Client: The target is the phosphohistidine phosphatase SixA from Methylococcaceae: MAKTLMLLRHGKSDWEVDADDFNRPLKKRGKKAAVRIGQWMRKQKLKPGLIVTSPAVRAQTTAERASEALGFAGAEIIRDQRLYEAELADFKAVLSDCPADIGRILLVGHNPGLETLLHYLVAGIEMPDDGKLLATATLAVLTMPSDWTELNEHCAKLVSITRASSLS

The starting nanobody, numbered sequentially, is: QVQLQESGGGLVQAGGSLRLSCAVSGITISNYYMYWYRQAPGKQRELVAIIRRRGGTSYADSAKGRFTISRDNTKNTVYLQMDNLKPEDTAVYYCNALNDSGGYWGQGTQVTVSS

Predicted structure:
């Protein structure tokens, strides 16, 4: 049975706060964008069985706000350090550790790792005219093979890429 | 100020070779994923090649076996060696640098492959 992978880049972060990279928080508009993505996911019936997030503050807050808007009850977000500055091997390891019976997974993380993963999984992804494949608070939805351990090059189909900024 | 300057494009016969360069100033390329994209007339920009921060490379199917991305961190420059060129490779080629803070694009260099 085909599985669904959803990739969410964190919302806009606040560069005016004096914090190291790991602790840099979201701006207000970044928090609002995360809520809008969660509301949209709920309307599209894209509720994940599992949410896994980078523990960086901007990613974790994005996951929390989206989860609340999804009606997820807020209790089933897994923080995984491997999603912070992730490379392909890290994504493969995270997904391989997920329960086999989970059909839909949301990963919340960072560029360039997320864009590179998307290029790896989906053949022929075209760059939008503005040059931003995964802008902040952008959700990619993928149809995946039936086994989370089978993350082979170009194994997925792109269903949609949705920017929070394009939602009403 | 960050600048990505592509060069090495031009007109070449099918079967020929070109080497593109992307000279970068204002950032240190070893802290970024570096990409080559291309855009043919009437099409959207598409990925050609990636070189990751630690040197791992990836290629679009259309480029595999013919194109090689590389970099020289001491010169802060990224390269695309293009061999066995085909008319279908005709496009503007763009250099791109990306990390989690944002991205930078060059202005592009034209590659035209005649049959």
């Amino acid at each position: 049975m085909a599985k669904t992978l959803m990739l969410l880049r964190h919302g806009k972060s606040d560069w005016e706060v004096d914090a190291d990279d790991f602790n840099r928080p979201l701006k207000k508009r970044g928090k609002k964008a995360a809520v809008r993505i969660g509301q949209w996911m709920r309307k599209q019936k894209l509720k994940p069985g599992l949410i896994v997030t980078s523990p960086a503050v901007r990613a974790q807050t994005t996951a929390e706000r989206a989860s609340e808007a999804l009606g997820f009850a807020g209790a089933e977000i897994i923080r995984d350090q491997r999603l912070y500055e992730a490379e392909l091997a890290d994504f493969k390891a995270v997904l391989s550790d997920c329960p086999a019976d989970i059909g839909r997974i949301l990963l919340v993380g960072h560029n360039p790792g997320l864009e590179t993963l998307l290029h790896y999984l989906v053949a022929g992804i075209e760059m939008p005219d503005d040059g931003k494949l995964l802008a902040t608070a952008t959700l990619a939805v993928l149809t995946m093979p039936s086994d989370w351990t089978e993350l082979n090059e170009h194994c997925a189909k792109l269903v949609s890429i949705t920017r929070a900024s394009s939602l009403s | 100020q960050v600048q990505l300057q592509e060069s090495g494009g031009g007109l070449v016969q099918a079967g020929g070779s070109l080497r593109l360069s992307c000279a970068v100033s204002g950032i240190t390329i070893s802290n970024y994923y570096m990409y080559w994209y291309r855009q043919a007339p009437g099409k959207q920009r598409e990925l050609v090649a990636i070189i990751r921060r630690r040197g791992g490379t990836s290629y679009a199917d259309s480029a595999k076996g013919r194109f090689t991305i590389s970099r020289d961190n001491t010169k802060n420059t990224v390269y695309l060696q293009m061999d066995n060129l085909k008319p279908e490779d005709t496009a503007v080629y763009y250099c791109n640098a990306l990390n989690d803070s944002g991205g930078y694009w060059g202005q592009g260099t034209q590659v035209t492959v005649s049959s």

Consultant: Every structure and outcome here is a computational prediction, and none comes from an assay.

Client: The first mutant combines D100F and S101G in the binder's CDR3. What do the original residues touch?

Consultant: D100 forms salt bridges with target R9 and R58 and hydrogen bonds with H10, H110 and N111, while S101 rests against target W15. The pair is predicted to impair binding severely, and no reliable complex emerges. Phenylalanine probably cannot replace a carboxylate in this positive pocket, though glycine may contribute.

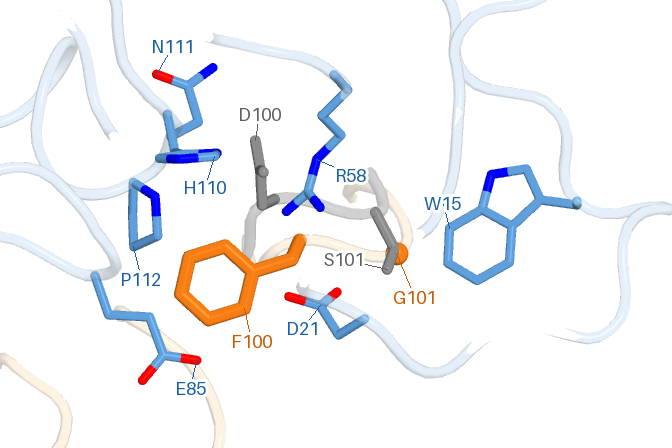
D100F and S101G overlaid on the parent's pose near target R58, H110 and W15, with old side chains gray, new ones orange and target residues blue. Only one of the repeated predictions is pictured each time, with dashes for its possible hydrogen bonds; the discussion ignores those that don't recur across predictions.

Client: What about G103N, also in CDR3?

Consultant: G103 has no lasting contact with the target. This mutant is predicted to bind far more tightly and becomes the parent. N103 hydrogen-bonds to the backbone of target G131, plausibly securing this end of the loop.

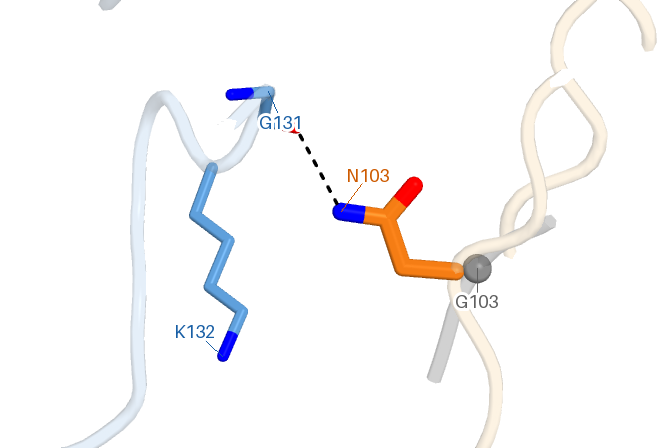
G103N beside target G131 and K132.

Client: And S101D?

Consultant: Serine lies against target W15. The mutant is a much poorer predicted binder. Aspartate keeps that contact and pairs with target R24, but also approaches the negative D21, so repulsion may outweigh the gain in this pose.

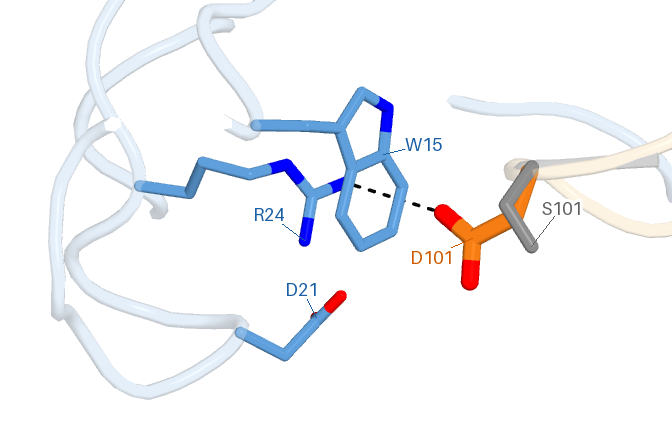
S101D with target W15, D21 and R24.

Client: How does R54L in CDR2 fare?

Consultant: R54 makes a salt bridge with target E87. Leucine is predicted to weaken binding greatly, leaving the binder's placement uncertain. Losing a charged partner for E87 may matter in this parent.

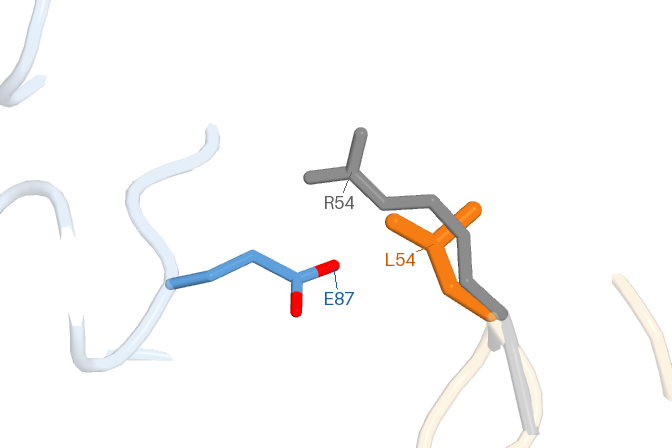
R54L overlaid on the parent's pose near target E87.

Client: Take Y59V with L98F.

Consultant: Y59 in CDR2 grazes target E153, and L98 in CDR3 nestles against target N111, P112 and E115. Together the changes are predicted to impair binding sharply, with no dependable pose. A ring may crowd leucine's space, but neither change is isolated.

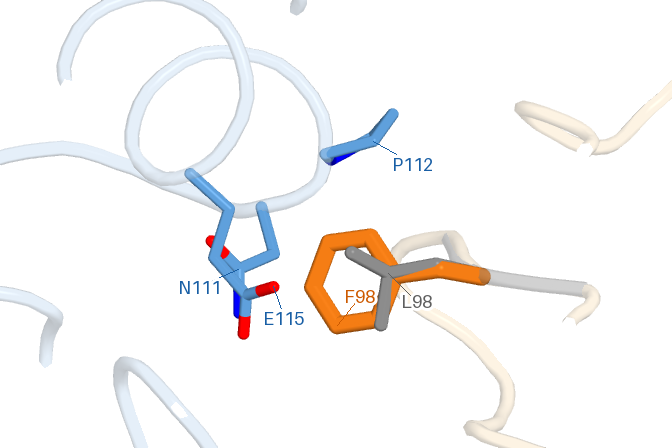
L98F overlaid on the parent's pose among target N111, P112 and E115.

Client: What if D100S accompanies N103Q?

Consultant: D100 occupies the target's R9 and R58 pocket, and N103 bonds to target G131. The mutant is predicted to bind far more weakly and finds no convincing position. Serine lacks the charge, and glutamine may be too long; either could be responsible.

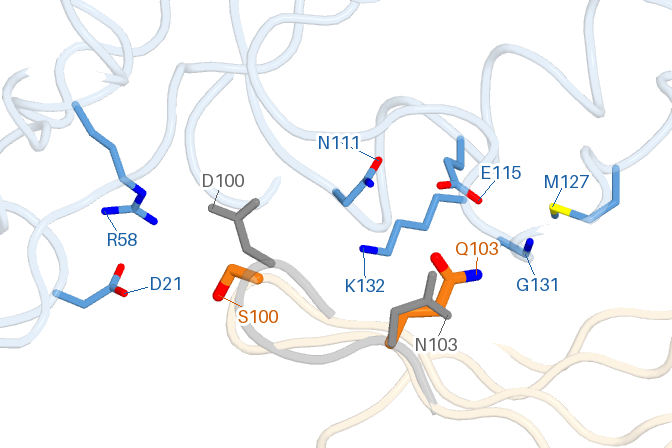
D100S and N103Q overlaid on the parent's pose near target R58, N111 and G131.

Client: And L98R with N103K?

Consultant: These replace the leucine against target P112 and the asparagine bonded to G131. The result is a far poorer predicted binder, without a trustworthy complex. Long, positive side chains may fit badly near target K132, although their effects cannot be separated.

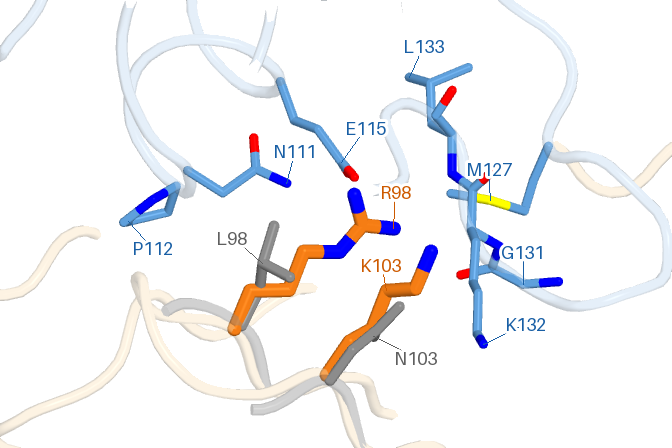
L98R and N103K overlaid on the parent's pose near target P112, G131 and K132.

Client: What does N103D do alone?

Consultant: The parent's amide hydrogen-bonds to the target's G131 backbone. Aspartate is predicted to impair binding heavily, and the pose becomes unreliable. It matches asparagine in size but cannot donate a hydrogen bond, which suggests that a donor matters here.

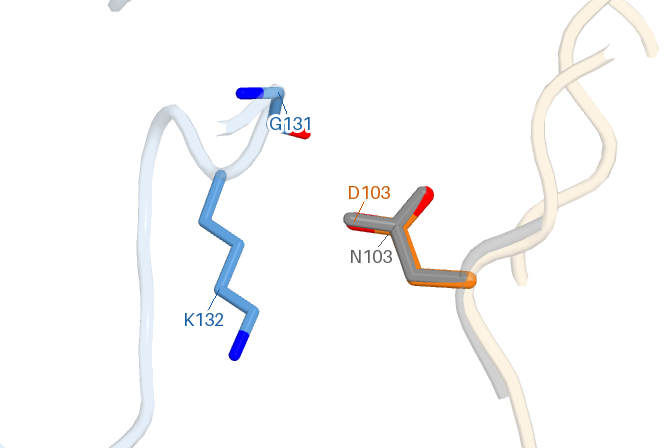
N103D overlaid on the parent's pose beside target G131 and K132.

Client: How about S58F with N99S?

Consultant: S58 in CDR2 makes no steady contact, and N99 in CDR3 only brushes target N111 and P112. This pair is predicted to improve binding and is carried forward. F58 lies against target H119, Y120 and E153, while S99 remains marginal. The added packing is the likelier cause, though unproven. Binder D61 now nears the like-charged E153, and R54 loses its bridge to E87, so that bridge is not always required.

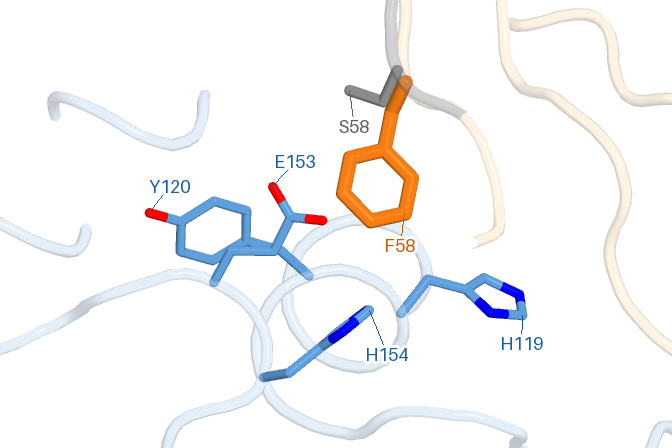
S58F with target H119, Y120, E153 and H154.

Client: Then S99P?

Consultant: S99 makes only glancing contact with target N111 and P112. The mutant is predicted to bind much more weakly, with no credible placement. Contacts don't explain this; proline may distort the backbone next to binder D100.

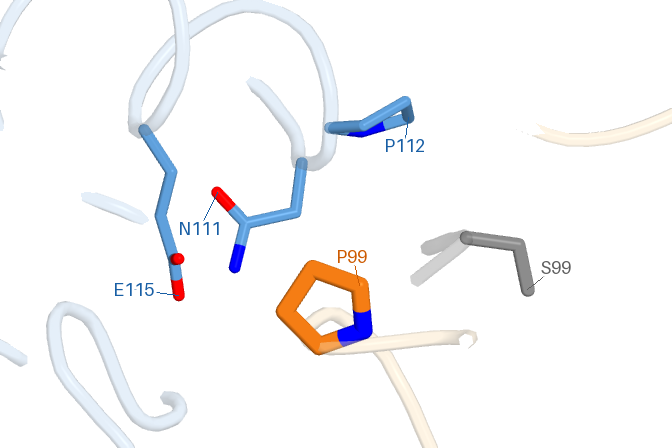
S99P overlaid on the parent's pose near target N111, P112 and E115.

Client: What happens with F58Y and S101A?

Consultant: F58 covers target H119, Y120 and E153, and S101 meets W15. This is a poorer predicted binder. Y58 gains hydrogen bonds to target E153 and H154 but leaves H119, while A101 still touches W15. The new bonds may not repay the lost packing, or serine's hydroxyl may be missed.

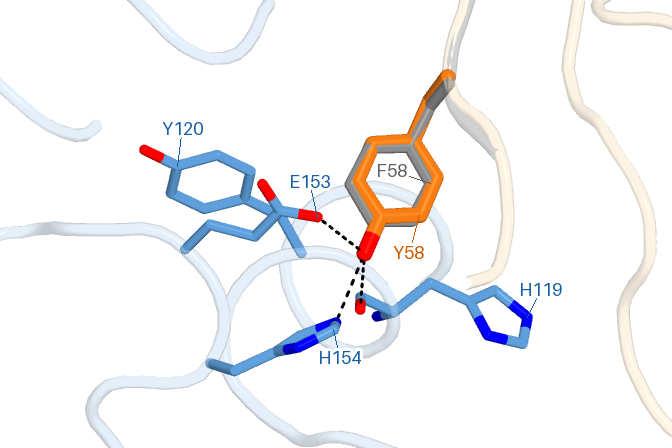
F58Y with target H119, Y120, E153 and H154.

Client: Consider N31I together with N103D.

Consultant: N31 in CDR1 has no consistent target partner, whereas N103 bonds to target G131. The combination is predicted to impair binding greatly and yields no reliable pose. N103D did that alone earlier, so little can be said about N31I.

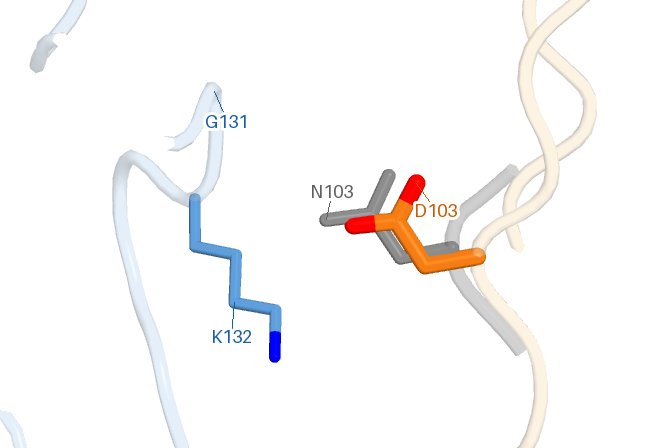
N103D near target G131 and K132.

Client: And R52N with L98F?

Consultant: R52 in CDR2 skims target E87 and L88, and L98 fits against N111, P112 and E115. The mutant is a much poorer predicted binder, its docking uncertain. Both mutants containing L98F fare this way, which casts suspicion on the ring without proving it responsible.

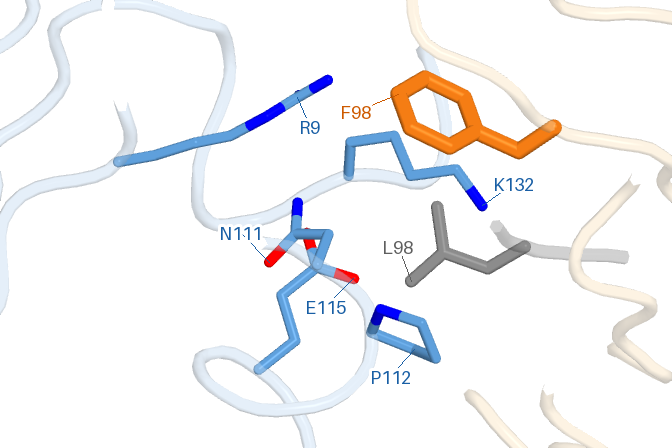
L98F among target N111, P112 and E115.

Client: What of Y59N plus S101Y?

Consultant: Y59 lightly touches target E153, and S101 sits by W15. Binding is predicted to be far weaker. N59 has no lasting contact, and Y101 still meets W15. The contacts leave so large a loss unexplained, though bulk at 101 or lost support at 59 could contribute.

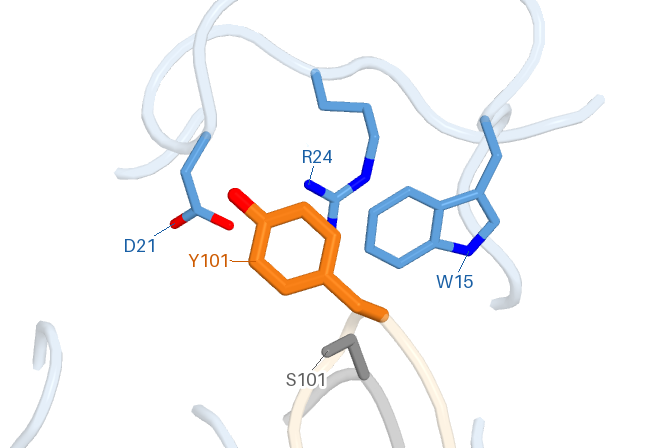
S101Y with target W15, D21 and R24.

Client: How does S101D behave in the current parent?

Consultant: Serine again starts against target W15. This time predicted binding is essentially unchanged, and the parent stays. D101 touches W15 without the earlier approach to D21 or bridge to R24, so its cost seems to depend on how the loop sits.

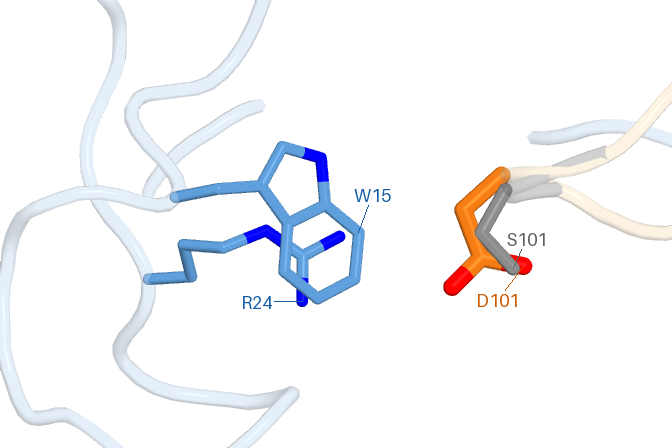
S101D with target W15 and R24.

Client: What about F58T and S99G?

Consultant: F58 rests on target H119, Y120 and E153, while S99 brushes N111 and P112. These changes are predicted to impair binding. T58 loses that packing, and G99 stays peripheral. Binder Y33 gains a hydrogen bond to target E87, but D100 trades contacts with R9, H10 and H110 for a bridge to R24, close to the negative D21. Lost packing and a looser loop are both plausible causes.

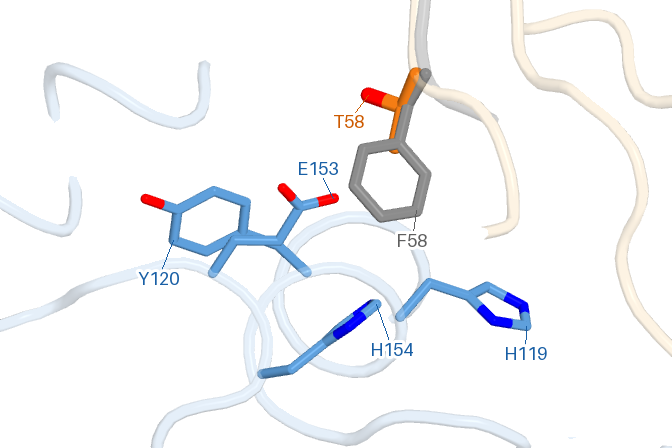
F58T with target H119, Y120, E153 and H154.

Client: And R52S with F58L?

Consultant: R52 grazes target E87 and L88, and F58 lies on H119, Y120 and E153. The mutant is predicted to bind more tightly and becomes the parent. L58 keeps H119 and Y120, S52 makes no steady contact, and binder R54 regains its bridge to E87. Removing a neighboring arginine may free R54, or leucine may fit better; the credit cannot be divided.

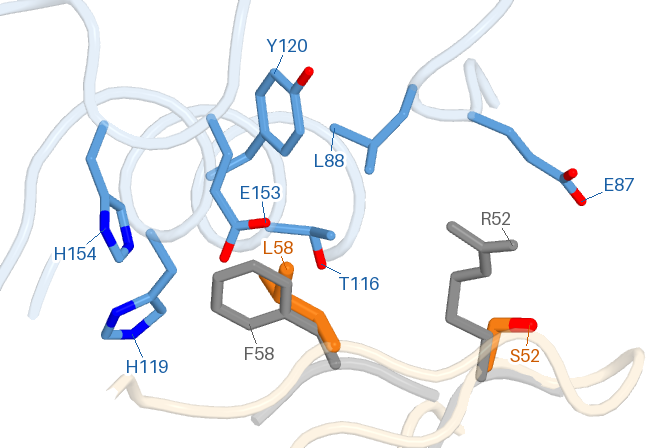
R52S and F58L with target E87, L88, H119 and Y120.

Client: Which design is best overall?

Consultant: That last mutant, a far better predicted binder than the start, with a confidently modelled interface. It carries R52S, S58L, N99S and G103N: QVQLQESGGGLVQAGGSLRLSCAVSGITISNYYMYWYRQAPGKQRELVAIISRRGGTLYADSAKGRFTISRDNTKNTVYLQMDNLKPEDTAVYYCNALSDSGNYWGQGTQVTVSS

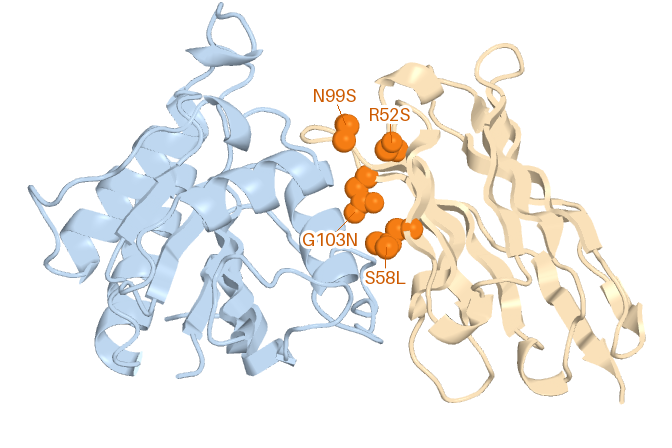
The final complex, with the target pale blue, the binder pale orange and side chains that differ from the start as orange spheres.

Client: What does this target want from a binder?

Consultant: The predictions favor aspartate at binder position 100 for the target's R9, R58, H10 and H110 pocket, and leucine at 98 against P112, although both were only replaced alongside other changes. The clearest evidence is for asparagine at 103, bonding to the target's G131 backbone. They also favor a hydrophobic side chain at 58 over target H119 and Y120, arginine at 54 facing E87, and serine at 99 and 101.

Binder Y33, Y35, Y37, R45, L47 and W105 supply packing and hydrogen bonds from target P112 to G131, but were never varied. The predictions argue against aspartate at 103, proline at 99 and leucine at 54, and more tentatively against bulkier residues at 98, 101 or 103. Aspartate at 101 is neutral at best.